Designing a minibinder against a Microvirus nonstructural protein

The target is a nonstructural protein from Microvirus sp., possibly a single domain of it: MQTKAGSLRQNKLLNEVKMQVKLYTIRDTVAGECGPVFTAKNDGVAIRQACLLLHDPSLDVSDYALYCLGTFETESMEFLEKTPYEIDIIIAYKAFSERMETVNAMNTYVKEVK

The starting binder is: DEREEERRELLLILQVLFYIIRKLVQEINESDDDDEKEKIKDIIRILFRKYQKYEKKYYKNFRQ

Modelled complex:
């Protein structure tokens, strides 16, 4: 297989967005612990996943923080780590929670009418 | 119970896979042999696909 200049030129034709994934973790700020690193295409996907994980009556979303830890480049197999930064999830979670409350109320109404 | 036991097993798998991937990335950074680097990259590619599969399974179980 010709892996020299020809292979490098073919890699240049690849979609660079598909060659990187972003890394995230959810920190329990009360326990001082982080969950497993998970991957997502962008911050929006990570926020949605955090909302799903934190939608639990036994949890207080204010006890948790979402962090982006950096990027993993899947062609070079390199961690492009940057200073971790916190992503604010509160507004997104409130909107998410309201949608779930509406769905639950509709499901309860359907059961009781029947 | 069974869902809690599966979640603990998935968490351990994720932790071990991430550790191994990080160590292999370090080996690439320390190697001067391009052929060895490519072999290690192939291994990481397989492990990273497994990591993403297990992370999706872990978070799917978490929502239930």
């Amino acid at each position: 297989m010709q892996t020299k200049a020809g292979s490098l030129r073919q890699n240049k034709l690849l979609n660079e967005v598909k060659m990187q994934v972003k890394l995230y973790t959810i920190r329990d700020t009360v326990a001082g612990e982080c969950g497993p690193v998970f991957t997502a295409k962008n911050d929006g996907v990570a926020i949605r996943q955090a909302c799903l994980l934190l939608h639990d009556p036994s949890l207080d979303v204010s006890d948790y923080a979402l962090y982006c830890l950096g990027t993993f480049e899947t062609e070079s197999m390199e961690f492009l780590e940057k200073t971790p930064y916190e992503i604010d999830i509160i507004i997104a979670y409130k909107a998410f929670s309201e949608r779930m409350e509406t769905v639950n109320a509709m499901n309860t109404y359907v059961k009781e009418v029947k | 119970d069974e869902r809690e036991e599966e979640r603990r097993e998935l968490l351990l798998i994720l932790q071990v896979l991430f550790y191994i991937i990080r160590k292999l990335v370090q080996e690439i950074n320390e190697s001067d042999d391009d052929d060895e680097k490519e072999k290690i990259k192939d291994i990481i590619r397989i492990l990273f696909r497994k990591y993403q599969k297990y992370e999706k399974k872990y978070y799917k179980n978490f929502r239930q």

Every structure and outcome here is a computer prediction, and none has been measured.

Problem. Is predicted binding lower or higher after the binder replacements D32→E/Y59→F?

Solution. Higher, so this becomes the running best. Binder position 32 lies in a loop and makes no lasting target contact either way. On helix 2, losing the hydroxyl of Y59 costs a hydrogen bond to the backbone of target P36, but the ring stays against target F38, Q49 and L53. A plain ring may suit this largely nonpolar patch, though the trial cannot separate the two replacements.

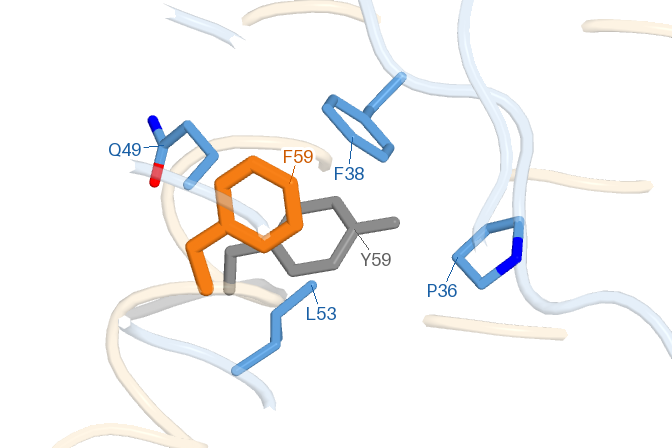
Y59→F beside target P36, F38, Q49 and L53, with the old side chain gray, the new one orange and target residues blue. In every panel, a dashed line is a polar contact in that particular model; the text follows the consensus of the predictions, so the two can differ.

Problem. If L14→V/R22→L were adopted, would it be worth keeping for predicted binding?

Solution. No, it declines sharply, and the pair is dropped. On binder helix 1, L14 rests on target P36, while R22 lies against target F79 and forms a salt bridge with E81. The variant cannot be placed reliably on the target. Valine's shorter reach or the loss of arginine's length and charge could be responsible.

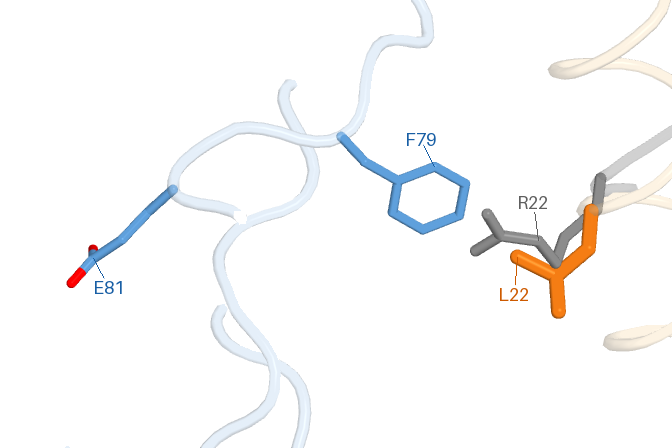
R22→L with target F79 and E81.

Problem. Where does the F48→L/Y51→L variant land in the predictions, relative to the running best?

Solution. Far below it, and it is discarded. On binder helix 2, F48 sits among target V21, T39, F72 and T74, and Y51 hydrogen-bonds to the backbone of target V37. No dependable complex emerges for the variant. Leucine offers neither a broad ring nor a hydroxyl, so both contacts plausibly suffer.

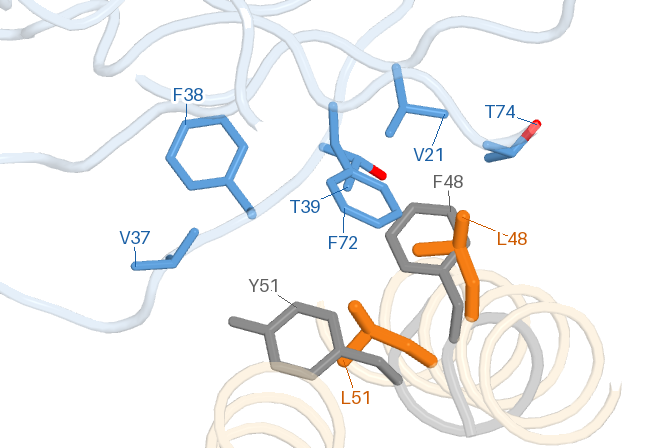
F48→L/Y51→L with target V21, V37, F38, T39, F72 and T74.

Problem. Is any binding benefit predicted from L11→I/F48→D?

Solution. None. It is a severe liability, with no trustworthy placement, and is rejected. Binder L11, on helix 1, touches target P36, and isoleucine keeps its size and greasiness. The likelier cause is aspartate at binder position 48, which would put a small, charged group where a ring meets target V21 and F72.

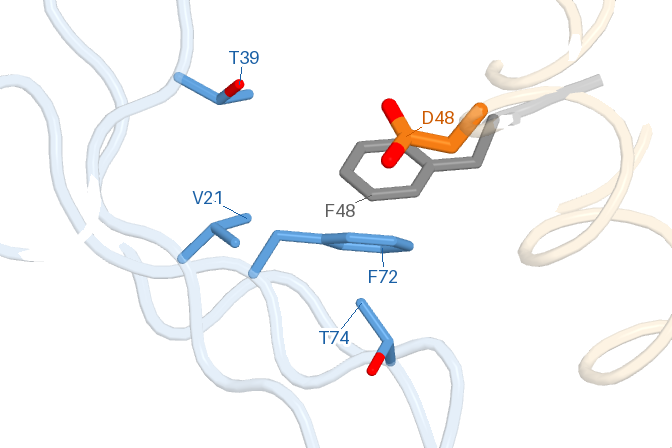
F48→D, laid onto the earlier design's pose, with target V21, T39, F72 and T74.

Problem. Does Y51→M/E55→V lower or raise the expected binding?

Solution. It lowers it, so the running best stands. Binder M51 loses the hydrogen bond to target V37 and only grazes T39. Binder E55, also on helix 2, hydrogen-bonds to both the backbone and side chain of target T39, whereas V55 keeps just the contact with target F38. Helix 1 gains contacts with target G35, L23 and F72, but these apparently cannot make up for the lost polar anchors.

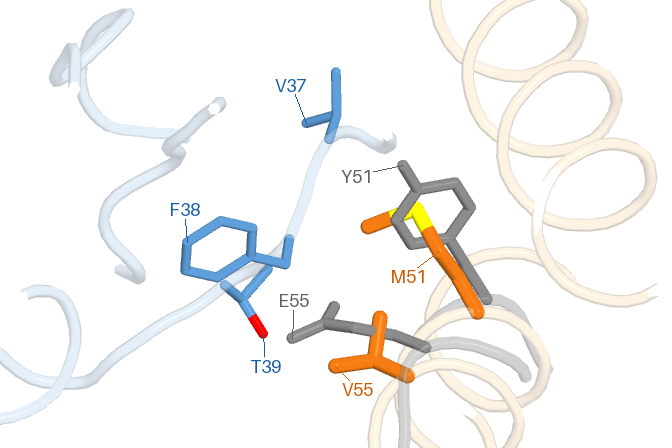
Y51→M/E55→V with target V37, F38 and T39.

Problem. Would F18→L/R45→G be worth keeping, going by modelled binding?

Solution. No, binding falls steeply, and we leave it behind. Binder F18 reaches from helix 1 to target V37 and F79, and R45 on helix 2 lies along target M77. The variant's position is too uncertain to read contacts from. Leucine covers less surface than phenylalanine, and glycine both removes a side chain and tends to loosen a helix, so either could hurt.

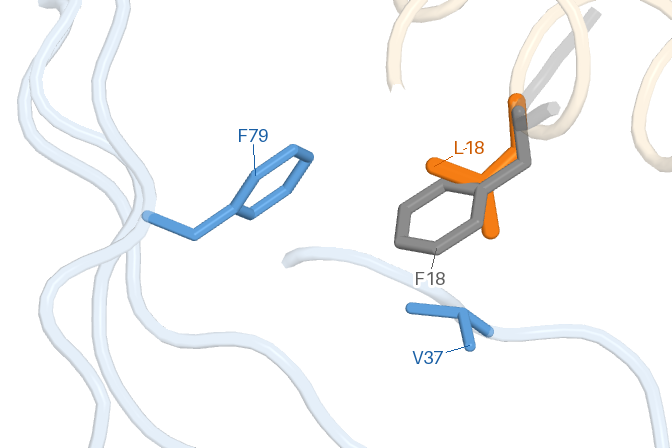
F18→L with target V37 and F79.

Problem. How does K41→T/Q52→F compare with the running best in predicted binding?

Solution. It lands far below, without a reliable binding position, and is not kept. On binder helix 2, K41 leans on target M77, and Q52 just brushes target V21 and T39. Threonine may be too short to reach M77, or the new ring may crowd the target's strands.

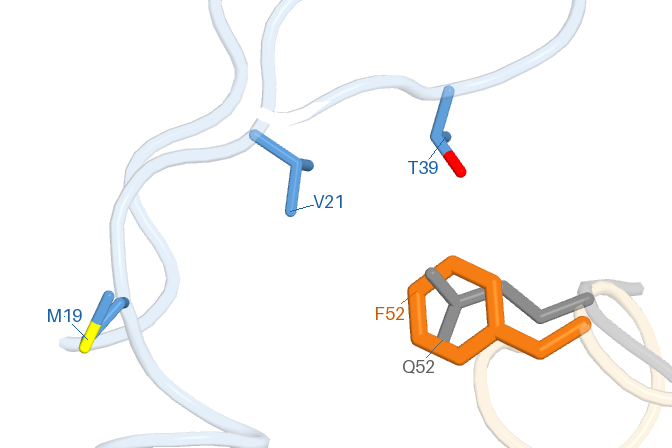
Q52→F with target M19, V21 and T39.

Problem. Does R22→W/K41→V bring any computed binding benefit?

Solution. None. It does great harm and is set aside, again with no credible complex to inspect. Tryptophan at binder position 22 cannot form the salt bridge to target E81 and may be too bulky beside F79. Valine at binder position 41, like threonine, is short, branched and less suited to a helix than lysine. Either could explain the result.

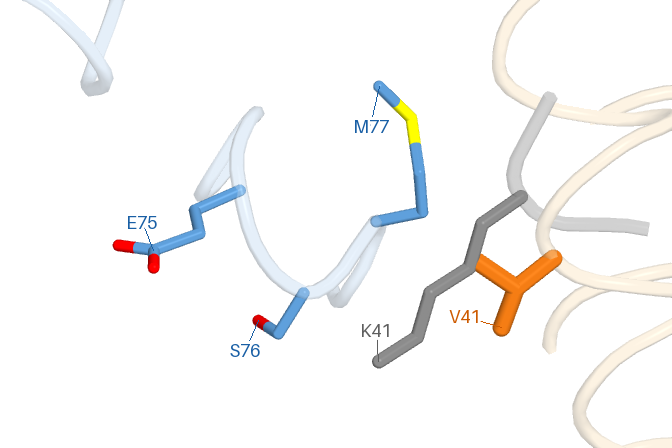
K41→V with target E75, S76 and M77.

Problem. Is modelled binding lower or higher after R22→M/F62→Y?

Solution. Lower, and the running best is unchanged. Binder M22 still lies against target F79 but loses the salt bridge to E81. Near the end of helix 2, binder Y62 touches target L53 just as F62 does. The missing charge may matter, or the added hydroxyl may be unwelcome beside a leucine.

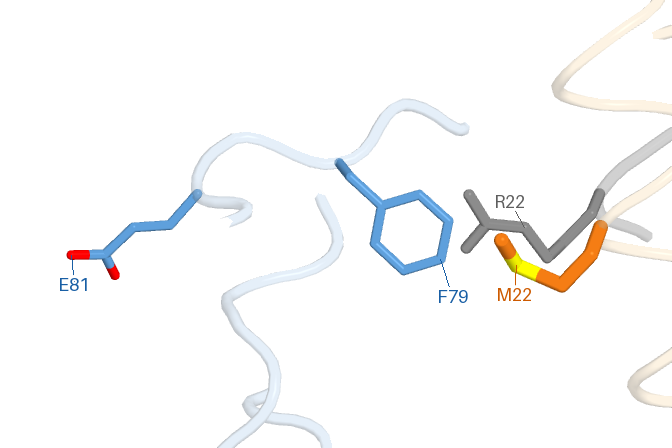
R22→M with target F79 and E81.

Problem. If I28→M/K41→R were adopted, would predicted binding justify keeping it?

Solution. Yes, it improves, and this is the new running best. On binder helix 1, I28 scarcely reaches target M77, while M28 settles against target E78. Binder R41 keeps the M77 contact and adds target S76, hydrogen-bonding to its backbone. Binder R45 also gains a bond to the backbone of target E75, and binder F48 trades target V21 for M77. Long side chains seem to suit this target loop, whose backbone can accept hydrogen bonds from arginine, though neither replacement is tested alone.

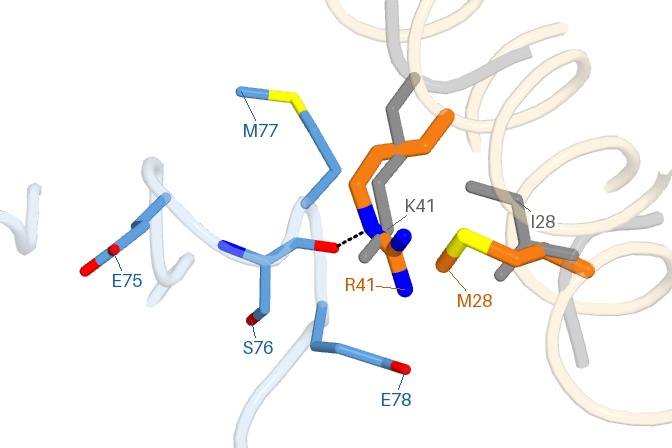
I28→M/K41→R with target E75, S76, M77 and E78.

Problem. Where do the predictions put L11→I/R22→K relative to the running best?

Solution. Above it, so both are carried forward. Binder I11 still touches target P36, K22 still touches target F79, and binder Q15 now meets P36 too. So small a change in contacts does not clearly explain the gain. It does show that isoleucine is tolerated at position 11, which points to F48→D as the trouble in their earlier pairing.

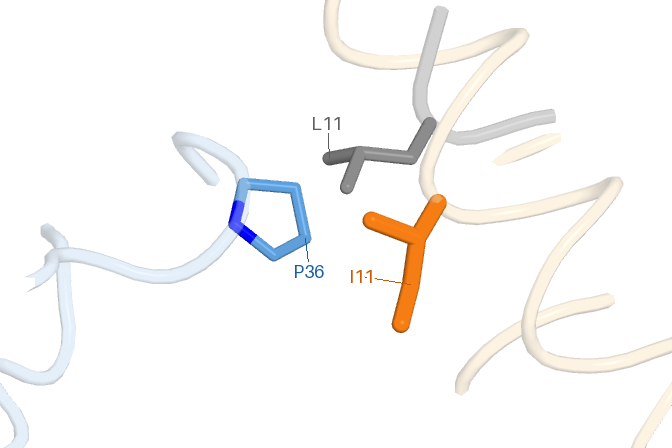
L11→I with target P36.

Problem. Is there any expected binding benefit from L14→V/R63→Y?

Solution. None. It is a liability and is dropped. Binder V14 only skims target P36 and V37, where leucine sits against P36. At the end of helix 2, binder Y63 keeps arginine's contact with target L52, and binder Y51 gains one with target T39. Valine's short reach is the more visible loss, although tyrosine may contribute.

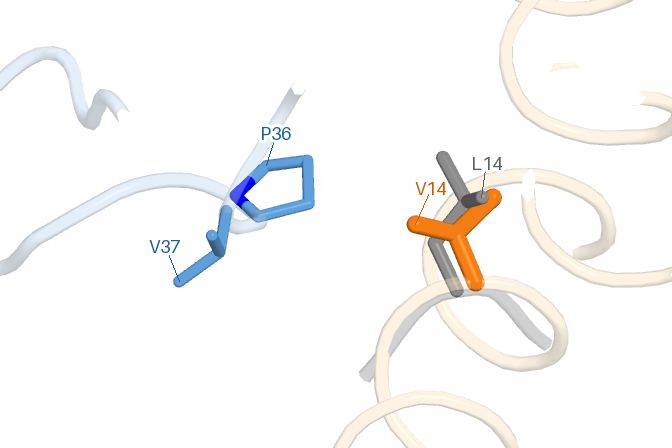
L14→V with target P36 and V37.

Problem. Is computed binding lower or higher after N29→Q?

Solution. Neither; it is essentially the same, and N29 stays. At this spot on binder helix 1, both amides make only glancing contact with target E78, so the extra length appears to add nothing.

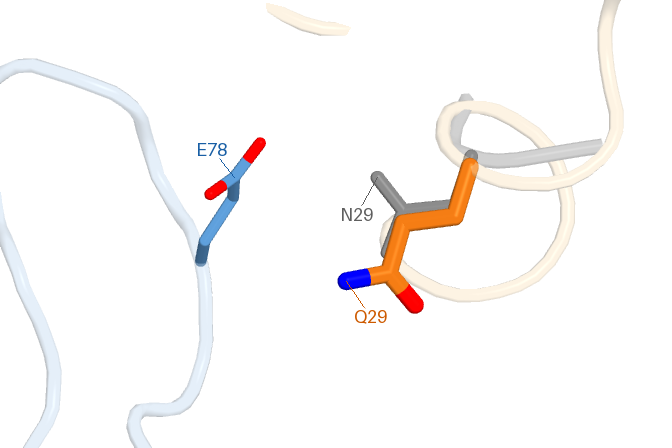
N29→Q with target E78.

Problem. Would F62→A be worth keeping for predicted binding?

Solution. Yes, binding improves, making this the running best. Binder A62 still touches target L53, so that contact needs no ring. Far away, binder N29 gains a hydrogen bond to target E78. Removing bulk may let the binder settle a little differently, but the local contacts alone do not account for the gain.

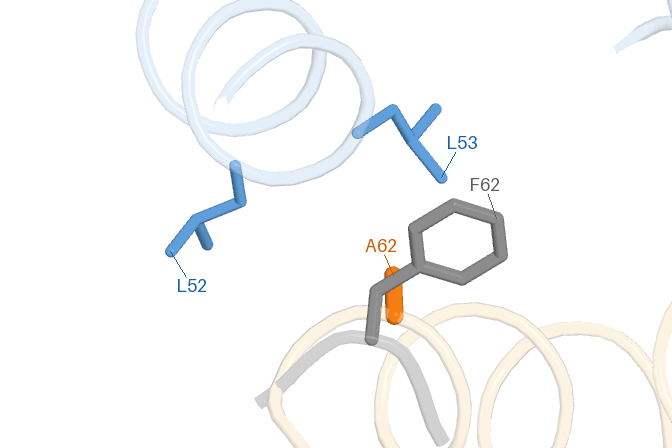
F62→A with target L52 and L53.

Problem. Where does L14→R land against the running best in modelled binding?

Solution. Far below it, so leucine stays. Binder R14 keeps the contact with target P36 and even hydrogen-bonds to the backbone of V37, while binder F48 picks up target T39. However, binder Y58 loses target P36, and A62 loses target L53. A long, charged side chain in this nonpolar spot probably displaces the end of helix 2, at a cost that a new hydrogen bond cannot repay.

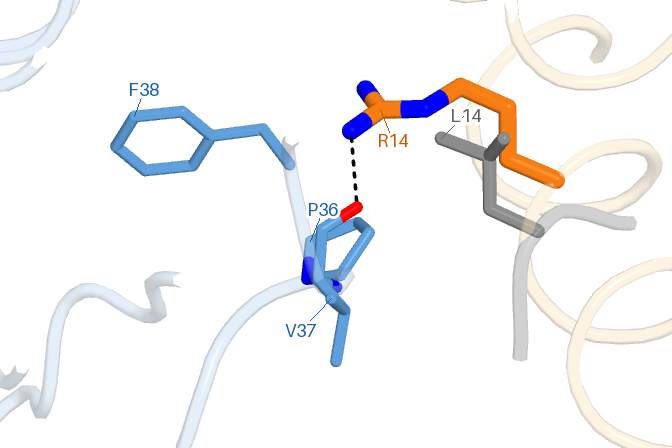
L14→R with target P36, V37 and F38.

Problem. Does I11→A/R45→K offer any predicted binding benefit?

Solution. No benefit and no real harm, so the running best is retained. Binder A11 still touches target P36. Binder K45 stays against target M77 but loses the bond to the E75 backbone, and binder A62 slips off target L53. These losses seem to cost little, unless the two replacements offset each other.

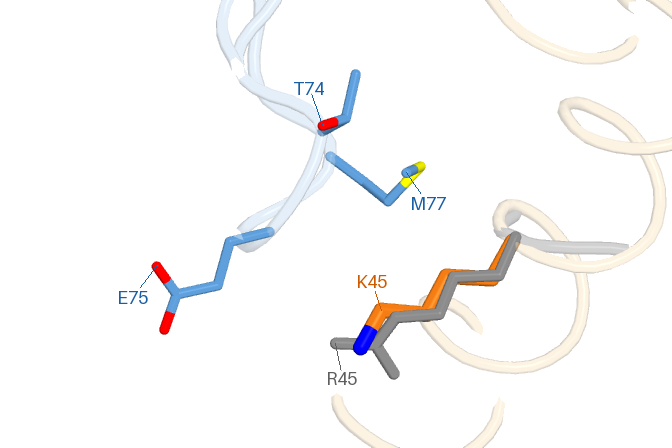
R45→K with target T74, E75 and M77.

The best design overall carries L11→I/R22→K/I28→M/D32→E/K41→R/Y59→F/F62→A, and is predicted to bind far better than the start, with a confidently modelled interface: DEREEERRELILILQVLFYIIKKLVQEMNESEDDDEKEKIRDIIRILFRKYQKYEKKYFKNARQ

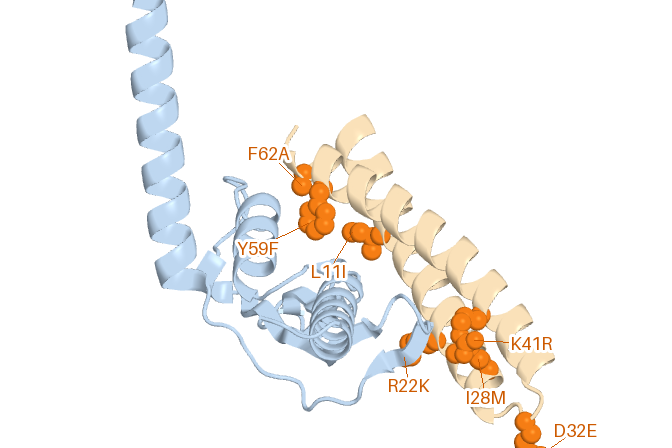
The whole final complex, with the target pale blue, the binder pale orange and side chains that differ from the start as orange spheres.

What does this target want from a binder? The predictions favor nonpolar cover from both helices: binder L14 on target P36, F18 on target L23, V37 and F79, F48 on target F72, T74 and M77, and F59 on target F38, Q49 and L53. They also favor polar anchors, with binder Y51 bonded to the backbone of target V37 and E55 to target T39. Long side chains do well at the edges, namely binder K22 beside target F79, M28 beside target E78, and R41 and R45 along target E75 to M77. Alanine is preferred to phenylalanine at binder position 62, while positions 11, 29 and 45 allow some latitude.

The clearest thing to avoid is arginine at binder position 14. The predictions also disfavor valine there, losing the rings at 18 or 48, removing the hydrogen-bonding groups at 51 and 55, uncharged residues at 22, short branched ones at 41, glycine at 45 and a ring at 52. These further warnings all come from paired replacements, so each is less certain on its own.